Student: The target is a 4'-phosphopantetheinyl transferase superfamily protein from Bacteroides sp.: MKLIFELDNIKIWGEEICLQPDEPMRAAEQRTAAEMVRSIFGPDFAIDHNTDGAPEVHGTGAEISVSHGAGMVIIAVAPEGHHIGVDIEAPRPQLQRVARRFVSADDSASLSLLQLWTGKEAAFKAAGISGLYISDIPITGSGSSAVAHLPDGRLLSVHYHDMPERSLIALAEGGDGSPAGSKP

The starting minibinder has 63 residues: MSEDDREVFIDYARVVNGKIFDYVITEIGENTYRMDVKPGAKSKKPFIAIYNVKTDEVTIEPA

Co-folded model of the target and the binder:
Amino acid sequence: MKLIFELDNIKIWGEEICLQPDEPMRAAEQRTAAEMVRSIFGPDFAIDHNTDGAPEVHGTGAEISVSHGAGMVIIAVAPEGHHIGVDIEAPRPQLQRVARRFVSADDSASLSLLQLWTGKEAAFKAAGISGLYISDIPITGSGSSAVAHLPDGRLLSVHYHDMPERSLIALAEGGDGSPAGSKP
Amino acid sequence: MSEDDREVFIDYARVVNGKIFDYVITEIGENTYRMDVKPGAKSKKPFIAIYNVKTDEVTIEPA
């Protein structure tokens, strides 16, 4: 397990998924995430899911967001009360087929389809809004730093970390707002 | 179904729900697939998606 990057008080941890013989990918993802939580927080900590199905680790004073993709599990860790979401995606040509369902007229034209998808998924997780579609979340800006526009008027910072030839990671965060509500 | 079509089907479901946690895809007819999505949350209801790989049409329905 390694620290992929850190932004202020938010850390993104990563671990390669190693399949065991005949192990389903979903089981390997869950096992890898559980091992990471024990390494980050200690052997007595585990991932639980809140009433909205979002992952939590009780008793740590931390907020987490979990994603898997490109053969990895990533866990973002932030202080309690931060609204965070993280997503990791490998480049895939199939995303063009879906573009008409998630690209909005207000999205910045300089952002790639992969940036828009990954940024909107991260922002969706951080938003905690019931009934939200990722198409409802315009992303503006360029380069490695952007802004997600939530339908409730909030703005989330979106930070991209590119692992060339492998994946894109998006971190969406709303700073140190009120204690987290529902997470995706 | 092809792996490409499977990935697109999953992505269509993610557009309306964000990250999906548990799902099962079942062939229900020629070129027609059903995804049963079990949300991990009491505040969210299960839904189904129906996908035709020939027409590339997807519908989202309450379970």

Where do they meet?

Tutor: Every structure and binding effect here is a computed prediction, not a measurement. The binder's first helix lies against target Q94, R97, V98, R101 and W117, while a binder loop meets target T51 and D52.

Student: Binder K42, in that loop, makes a backbone hydrogen bond with target T51, and binder D56, on a strand, forms a salt bridge with target R97. How do K42T and D56Y affect the thermodynamic favourability of binding?

Tutor: It is predicted to go down, so the start remains the current lead. This design has no reliable pose, leaving the cause unclear.

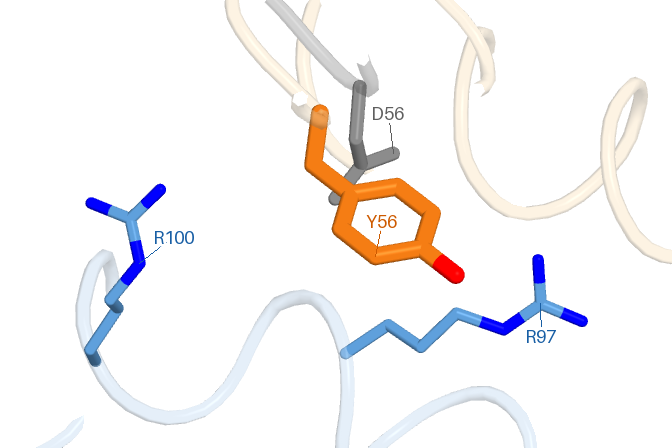
D56Y near target R97 and R100, with the old side chain gray, the new one orange and target residues blue. The close-ups each come from a single predicted structure, whose polar contacts are dashed; the discussion ignores those that don't recur across predictions.

Student: In the binder's helix, V15 touches target R101, W117 and I134, and V16 touches Y133. Would V15I and V16L strengthen the grip?

Tutor: Yes, predicted binding strengthens, and this becomes the current lead. Binder I15 meets target V98, R101, F102 and W117, giving up I134, while L16 only grazes R101 and Y133. Isoleucine's extra carbon may fill the hydrophobic patch better, though either edit could contribute.

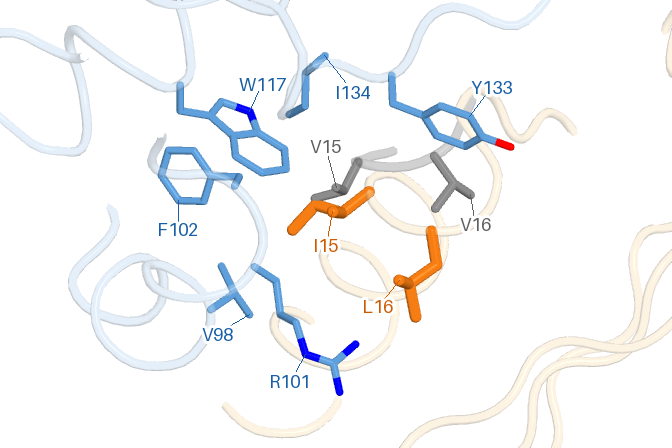
V15I and V16L with target V98, R101, F102, W117, Y133 and I134.

Student: Earlier in the helix, D4 hydrogen-bonds to target Q94 and E7 rests against it. How do D4K and E7Q change affinity?

Tutor: They probably leave predicted affinity about unchanged, so the current lead stays. Binder K4 touches target Q94 without the hydrogen bond, and Q7 brushes R92. Neither acid seems essential, unless the effects cancel.

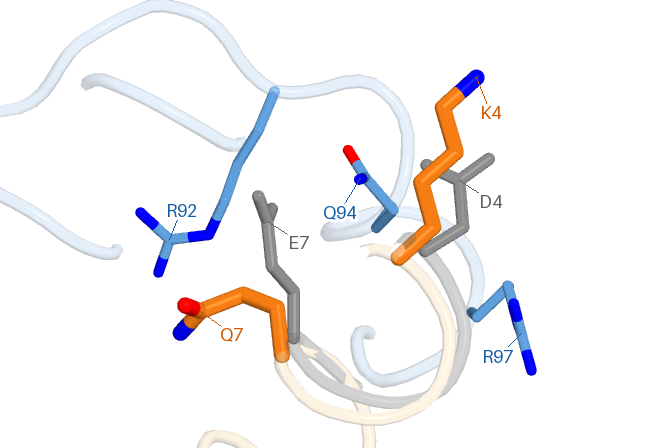
D4K and E7Q with target R92, Q94 and R97.

Student: Binder L16 grazes target R101 and Y133, and K19, in the following loop, grazes G53 and F124. What do L16I and K19R do to favourability?

Tutor: It goes down in the prediction, so neither is kept. Binder I16 skims target Y133, while R19 lies against G53, A54 and F124. That added contact leaves the decline unexplained.

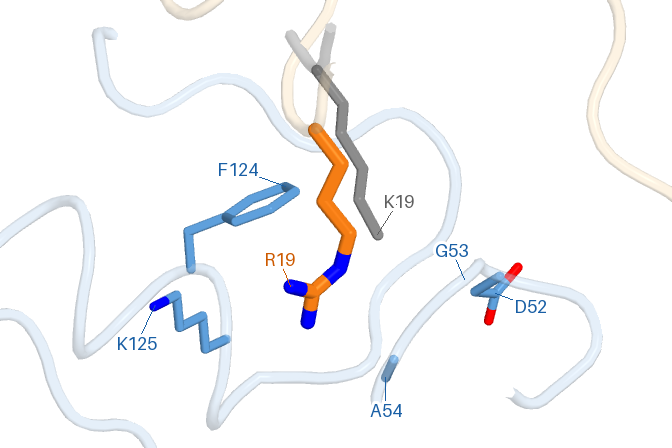
K19R with target D52, G53, A54, F124 and K125.

Student: Binder E7 touches target Q94. Binder Y12, mid-helix, contacts target V98 and R101 and hydrogen-bonds to R97's backbone. Would E7D and Y12R tighten the grip?

Tutor: No, the modelled grip weakens. Binder D7 still touches target Q94, and R12 still meets V98 and R101, but the backbone bond is gone and a positive charge now sits beside R101. Both may hurt.

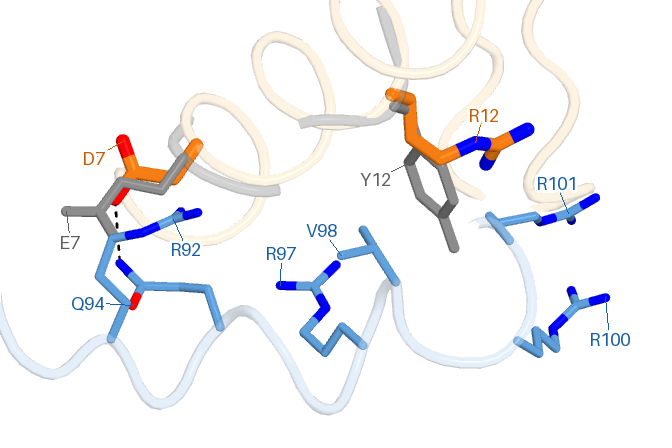
Y12R and E7D with target R92, Q94, R97, V98, R100 and R101.

Student: Binder I15 sits against target V98, R101, F102 and W117, and Y51, on a binder strand, hydrogen-bonds to target R97. How do I15V and Y51M change affinity?

Tutor: They probably lower predicted affinity. Binder V15 trades target V98 for I134, and M51, lacking a hydroxyl, scarcely reaches R97. The smaller side chain at 15 and the lost bond are both plausible causes.

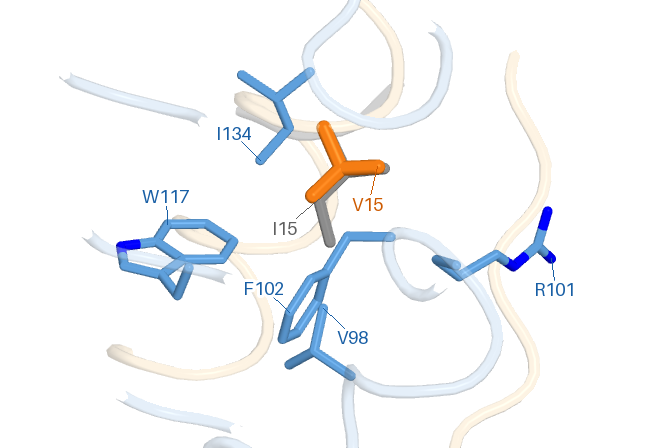
I15V with target V98, R101, F102, W117 and I134.

Student: In the current lead, D22 on the binder's first strand forms a salt bridge with target R26, and Y51 keeps its bond to R97. How does favourability respond to D22L and Y51F?

Tutor: It is predicted to fall sharply. Binder L22 makes no lasting target contact, and F51 only brushes target R97. Two arginines each lose a polar partner, which likely explains the drop, though the shares are unknown.

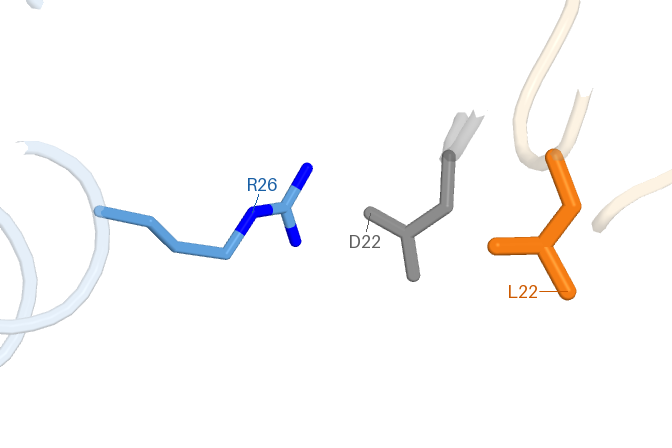
D22L with target R26.

Student: The binder's helical V8 touches target Q94 and R97, and Y12 bonds to R97's backbone. Would V8Y and Y12I strengthen the grip?

Tutor: No, the predicted grip is weaker. Binder Y8 meets target R97 and V98, while I12 touches V98 and R101 without the hydrogen bond. The pose shifts, perhaps to accommodate the bulky ring at 8, and binder R14 loses the current lead's salt bridge to target E121.

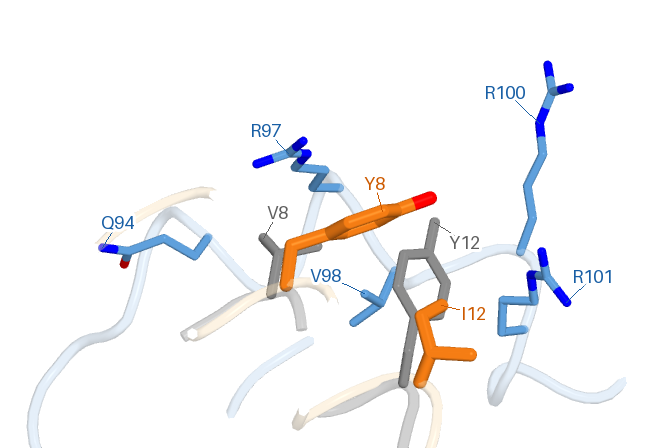
V8Y and Y12I with target Q94, R97, V98, R100 and R101.

Student: Binder Y12 has that same bond, while F21, in a loop, now has no consistent target contact. What do Y12I and F21S do to affinity?

Tutor: They probably lower it, as modelled. Binder I12 again keeps target V98 and R101 but cannot bond to R97, and S21 grazes R26. This points toward the tyrosine mattering, although F21 might support the binder's fold.

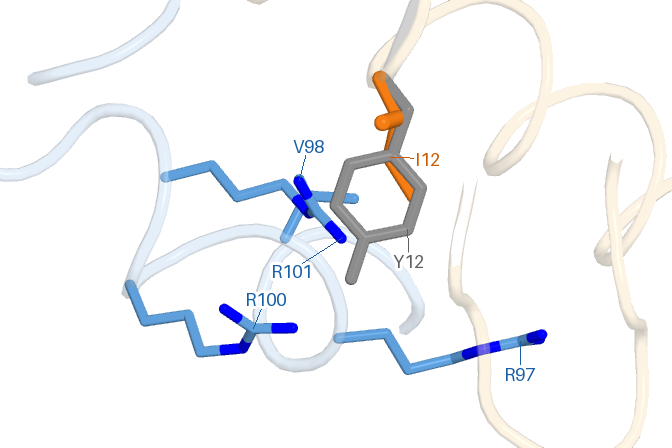
Y12I with target R97, V98, R100 and R101.

Student: Binder V8 touches target Q94 and R97. Further along the helix, R14 leans on target W117 and pairs with E121. How do V8I and R14K affect favourability?

Tutor: Computed favourability goes down. Binder I8 adds target V98, while K14 keeps W117 but loses the salt bridge. Keeping the charge may not be enough, since lysine lacks arginine's reach and broad hydrogen-bonding tip.

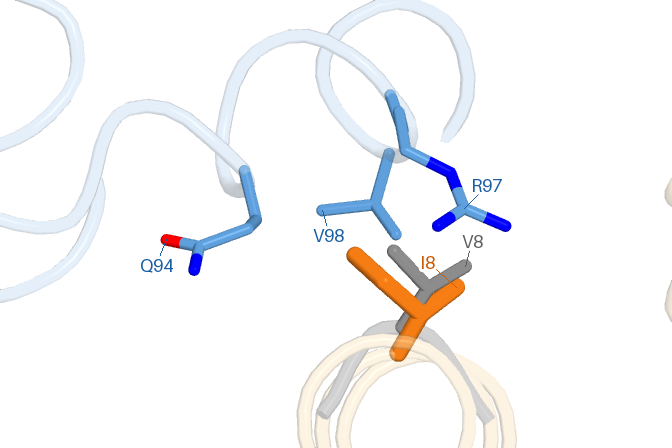
V8I with target Q94, R97 and V98.

Student: Binder E7 touches target Q94. In the current lead, binder K42 pairs with target D48 and bonds to H49's backbone. Would E7L and K42P strengthen the grip?

Tutor: Yes, the prediction is stronger binding, making this the current lead. Binder L7 rests on target Q94 and P42 on T51, while binder A41 gains target D52 and binder D4 pairs with target R97. Proline may stiffen the loop, and leucine suits a helix, but their effects aren't separated.

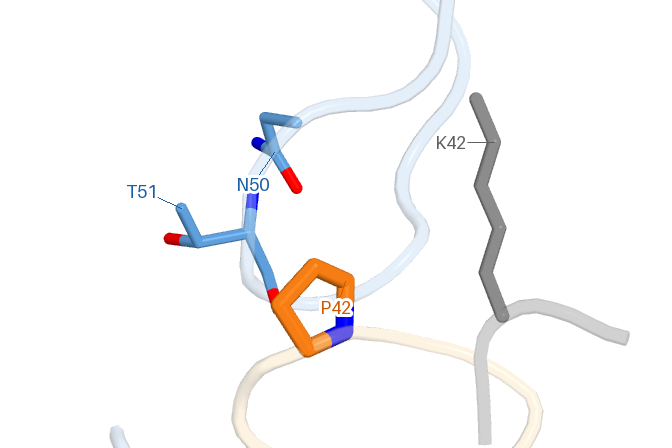
K42P with target N50 and T51, the old binder laid onto the new pose.

Student: Binder Y12 still bonds to target R97's backbone, and E57, on a binder strand, has no lasting target contact. How do Y12L and E57R change affinity?

Tutor: They probably lower predicted affinity a great deal. Binder L12 touches target V98 and R101 without the bond, R57 stays off the interface, and binder D4 loses its bridge to target R97. Extra positive charge may also suit this arginine-rich site poorly.

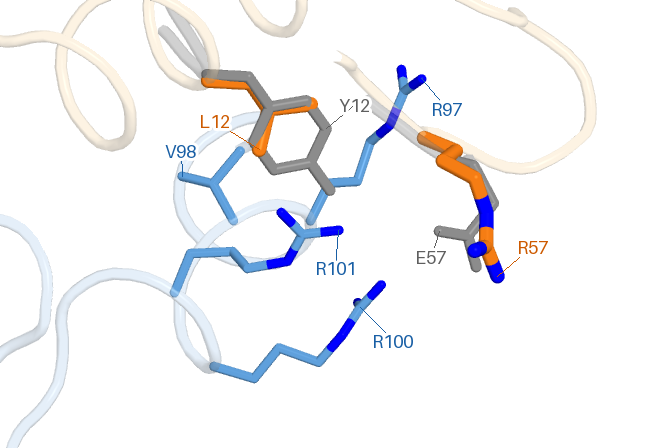
Y12L and E57R with target R97, V98, R100 and R101.

Student: In the helix, D5 forms a salt bridge with target R97, and R14 forms one with E121 while sitting near R92. What happens to favourability with D5N and R14Q?

Tutor: It is expected to go down. Binder N5 keeps only a hydrogen bond to target R97, Q14 has no steady partner, and binder D4 loses its bridge too. Those charge pairs seem to outweigh any relief from repulsion by target R92.

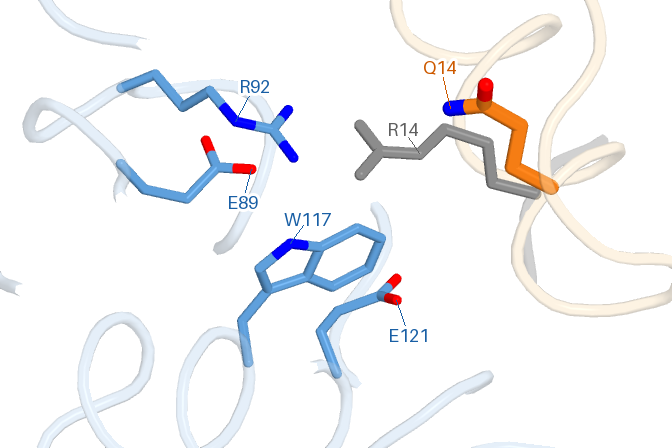
R14Q with target E89, R92, W117 and E121.

Student: Binder L16 skims target R101 and Y133, and P42 rests on T51. Would L16V and P42K strengthen the grip?

Tutor: No, restoring these starting residues weakens the predicted grip. Binder V16 contacts target Y133 and K42 makes a backbone bond with T51, but binder Y12 loses its bond to target R97. A looser loop could be responsible, as could valine's weaker preference for helices.

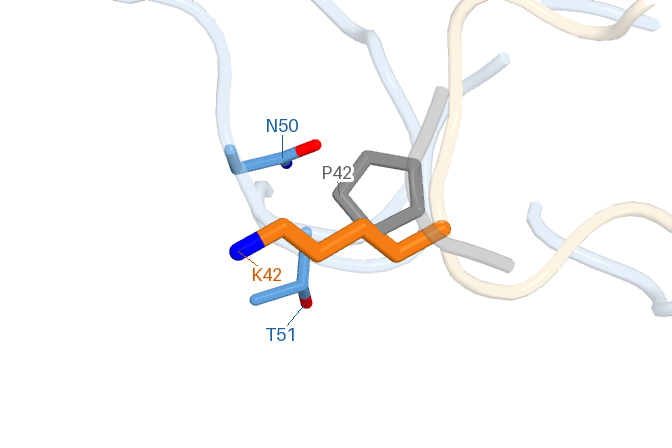
P42K with target N50 and T51.

Student: The binder's helical D11 pairs with target R92 and touches V98 and W117, while K19 sits near the like-charged target K125. How do D11L and K19P change affinity?

Tutor: They probably raise predicted affinity, and both are kept. Binder L11 nestles among target Q94, L95, V98 and W117, and P19 lies against F124. Leucine likely suits that largely nonpolar patch enough to offset the lost salt bridge, while proline removes a possible repulsion.

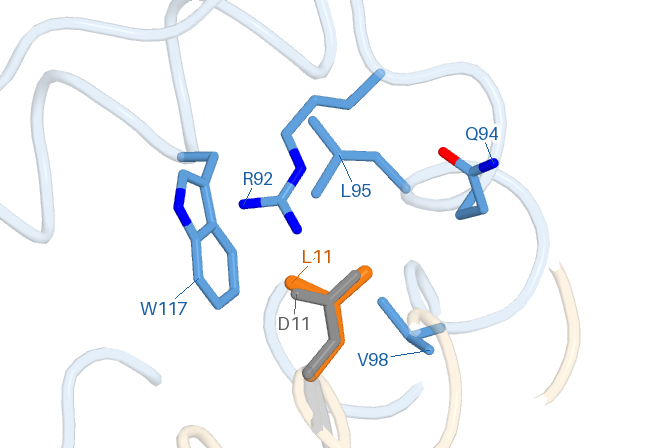
D11L with target R92, Q94, L95, V98 and W117.

Student: Which design is best overall?

Tutor: That last one, carrying E7L, D11L, V15I, V16L, K19P and K42P. It has a confidently modelled interface and is predicted to bind far better than the start: MSEDDRLVFILYARILNGPIFDYVITEIGENTYRMDVKPGAPSKKPFIAIYNVKTDEVTIEPA

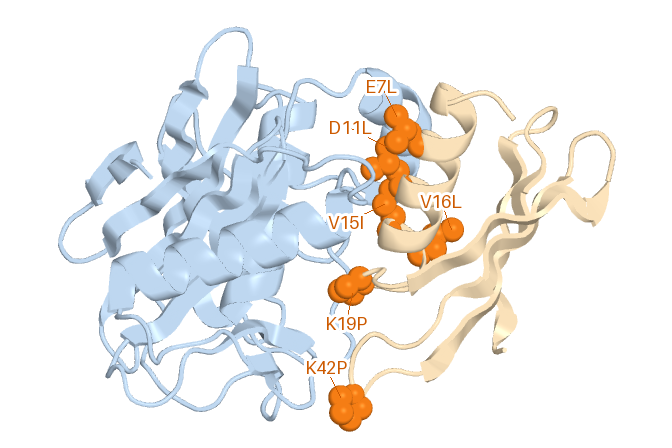
The final complex, with the target pale blue, the binder pale orange and side chains that differ from the start as orange spheres.

Student: So what does this target want from a binder?

Tutor: Edits come in pairs, so individual preferences are inferences. The predictions favor a hydrophobic helix face, with binder L11 and I15 covering target L95, V98, F102 and W117, and L7 and V8 against Q94. They also favor leucine at binder 16, despite its scant contact, and prolines at 19 and 42, beside target F124 and T51.

Around that core, they favor specific polar partners: binder Y12 for target R97's backbone, D5 and Y51 for R97 as well, R14 for E121, and D22 for R26. Avoid stripping those hydroxyls and charges, adding bulk at binder 8, or placing a positive charge next to target R101.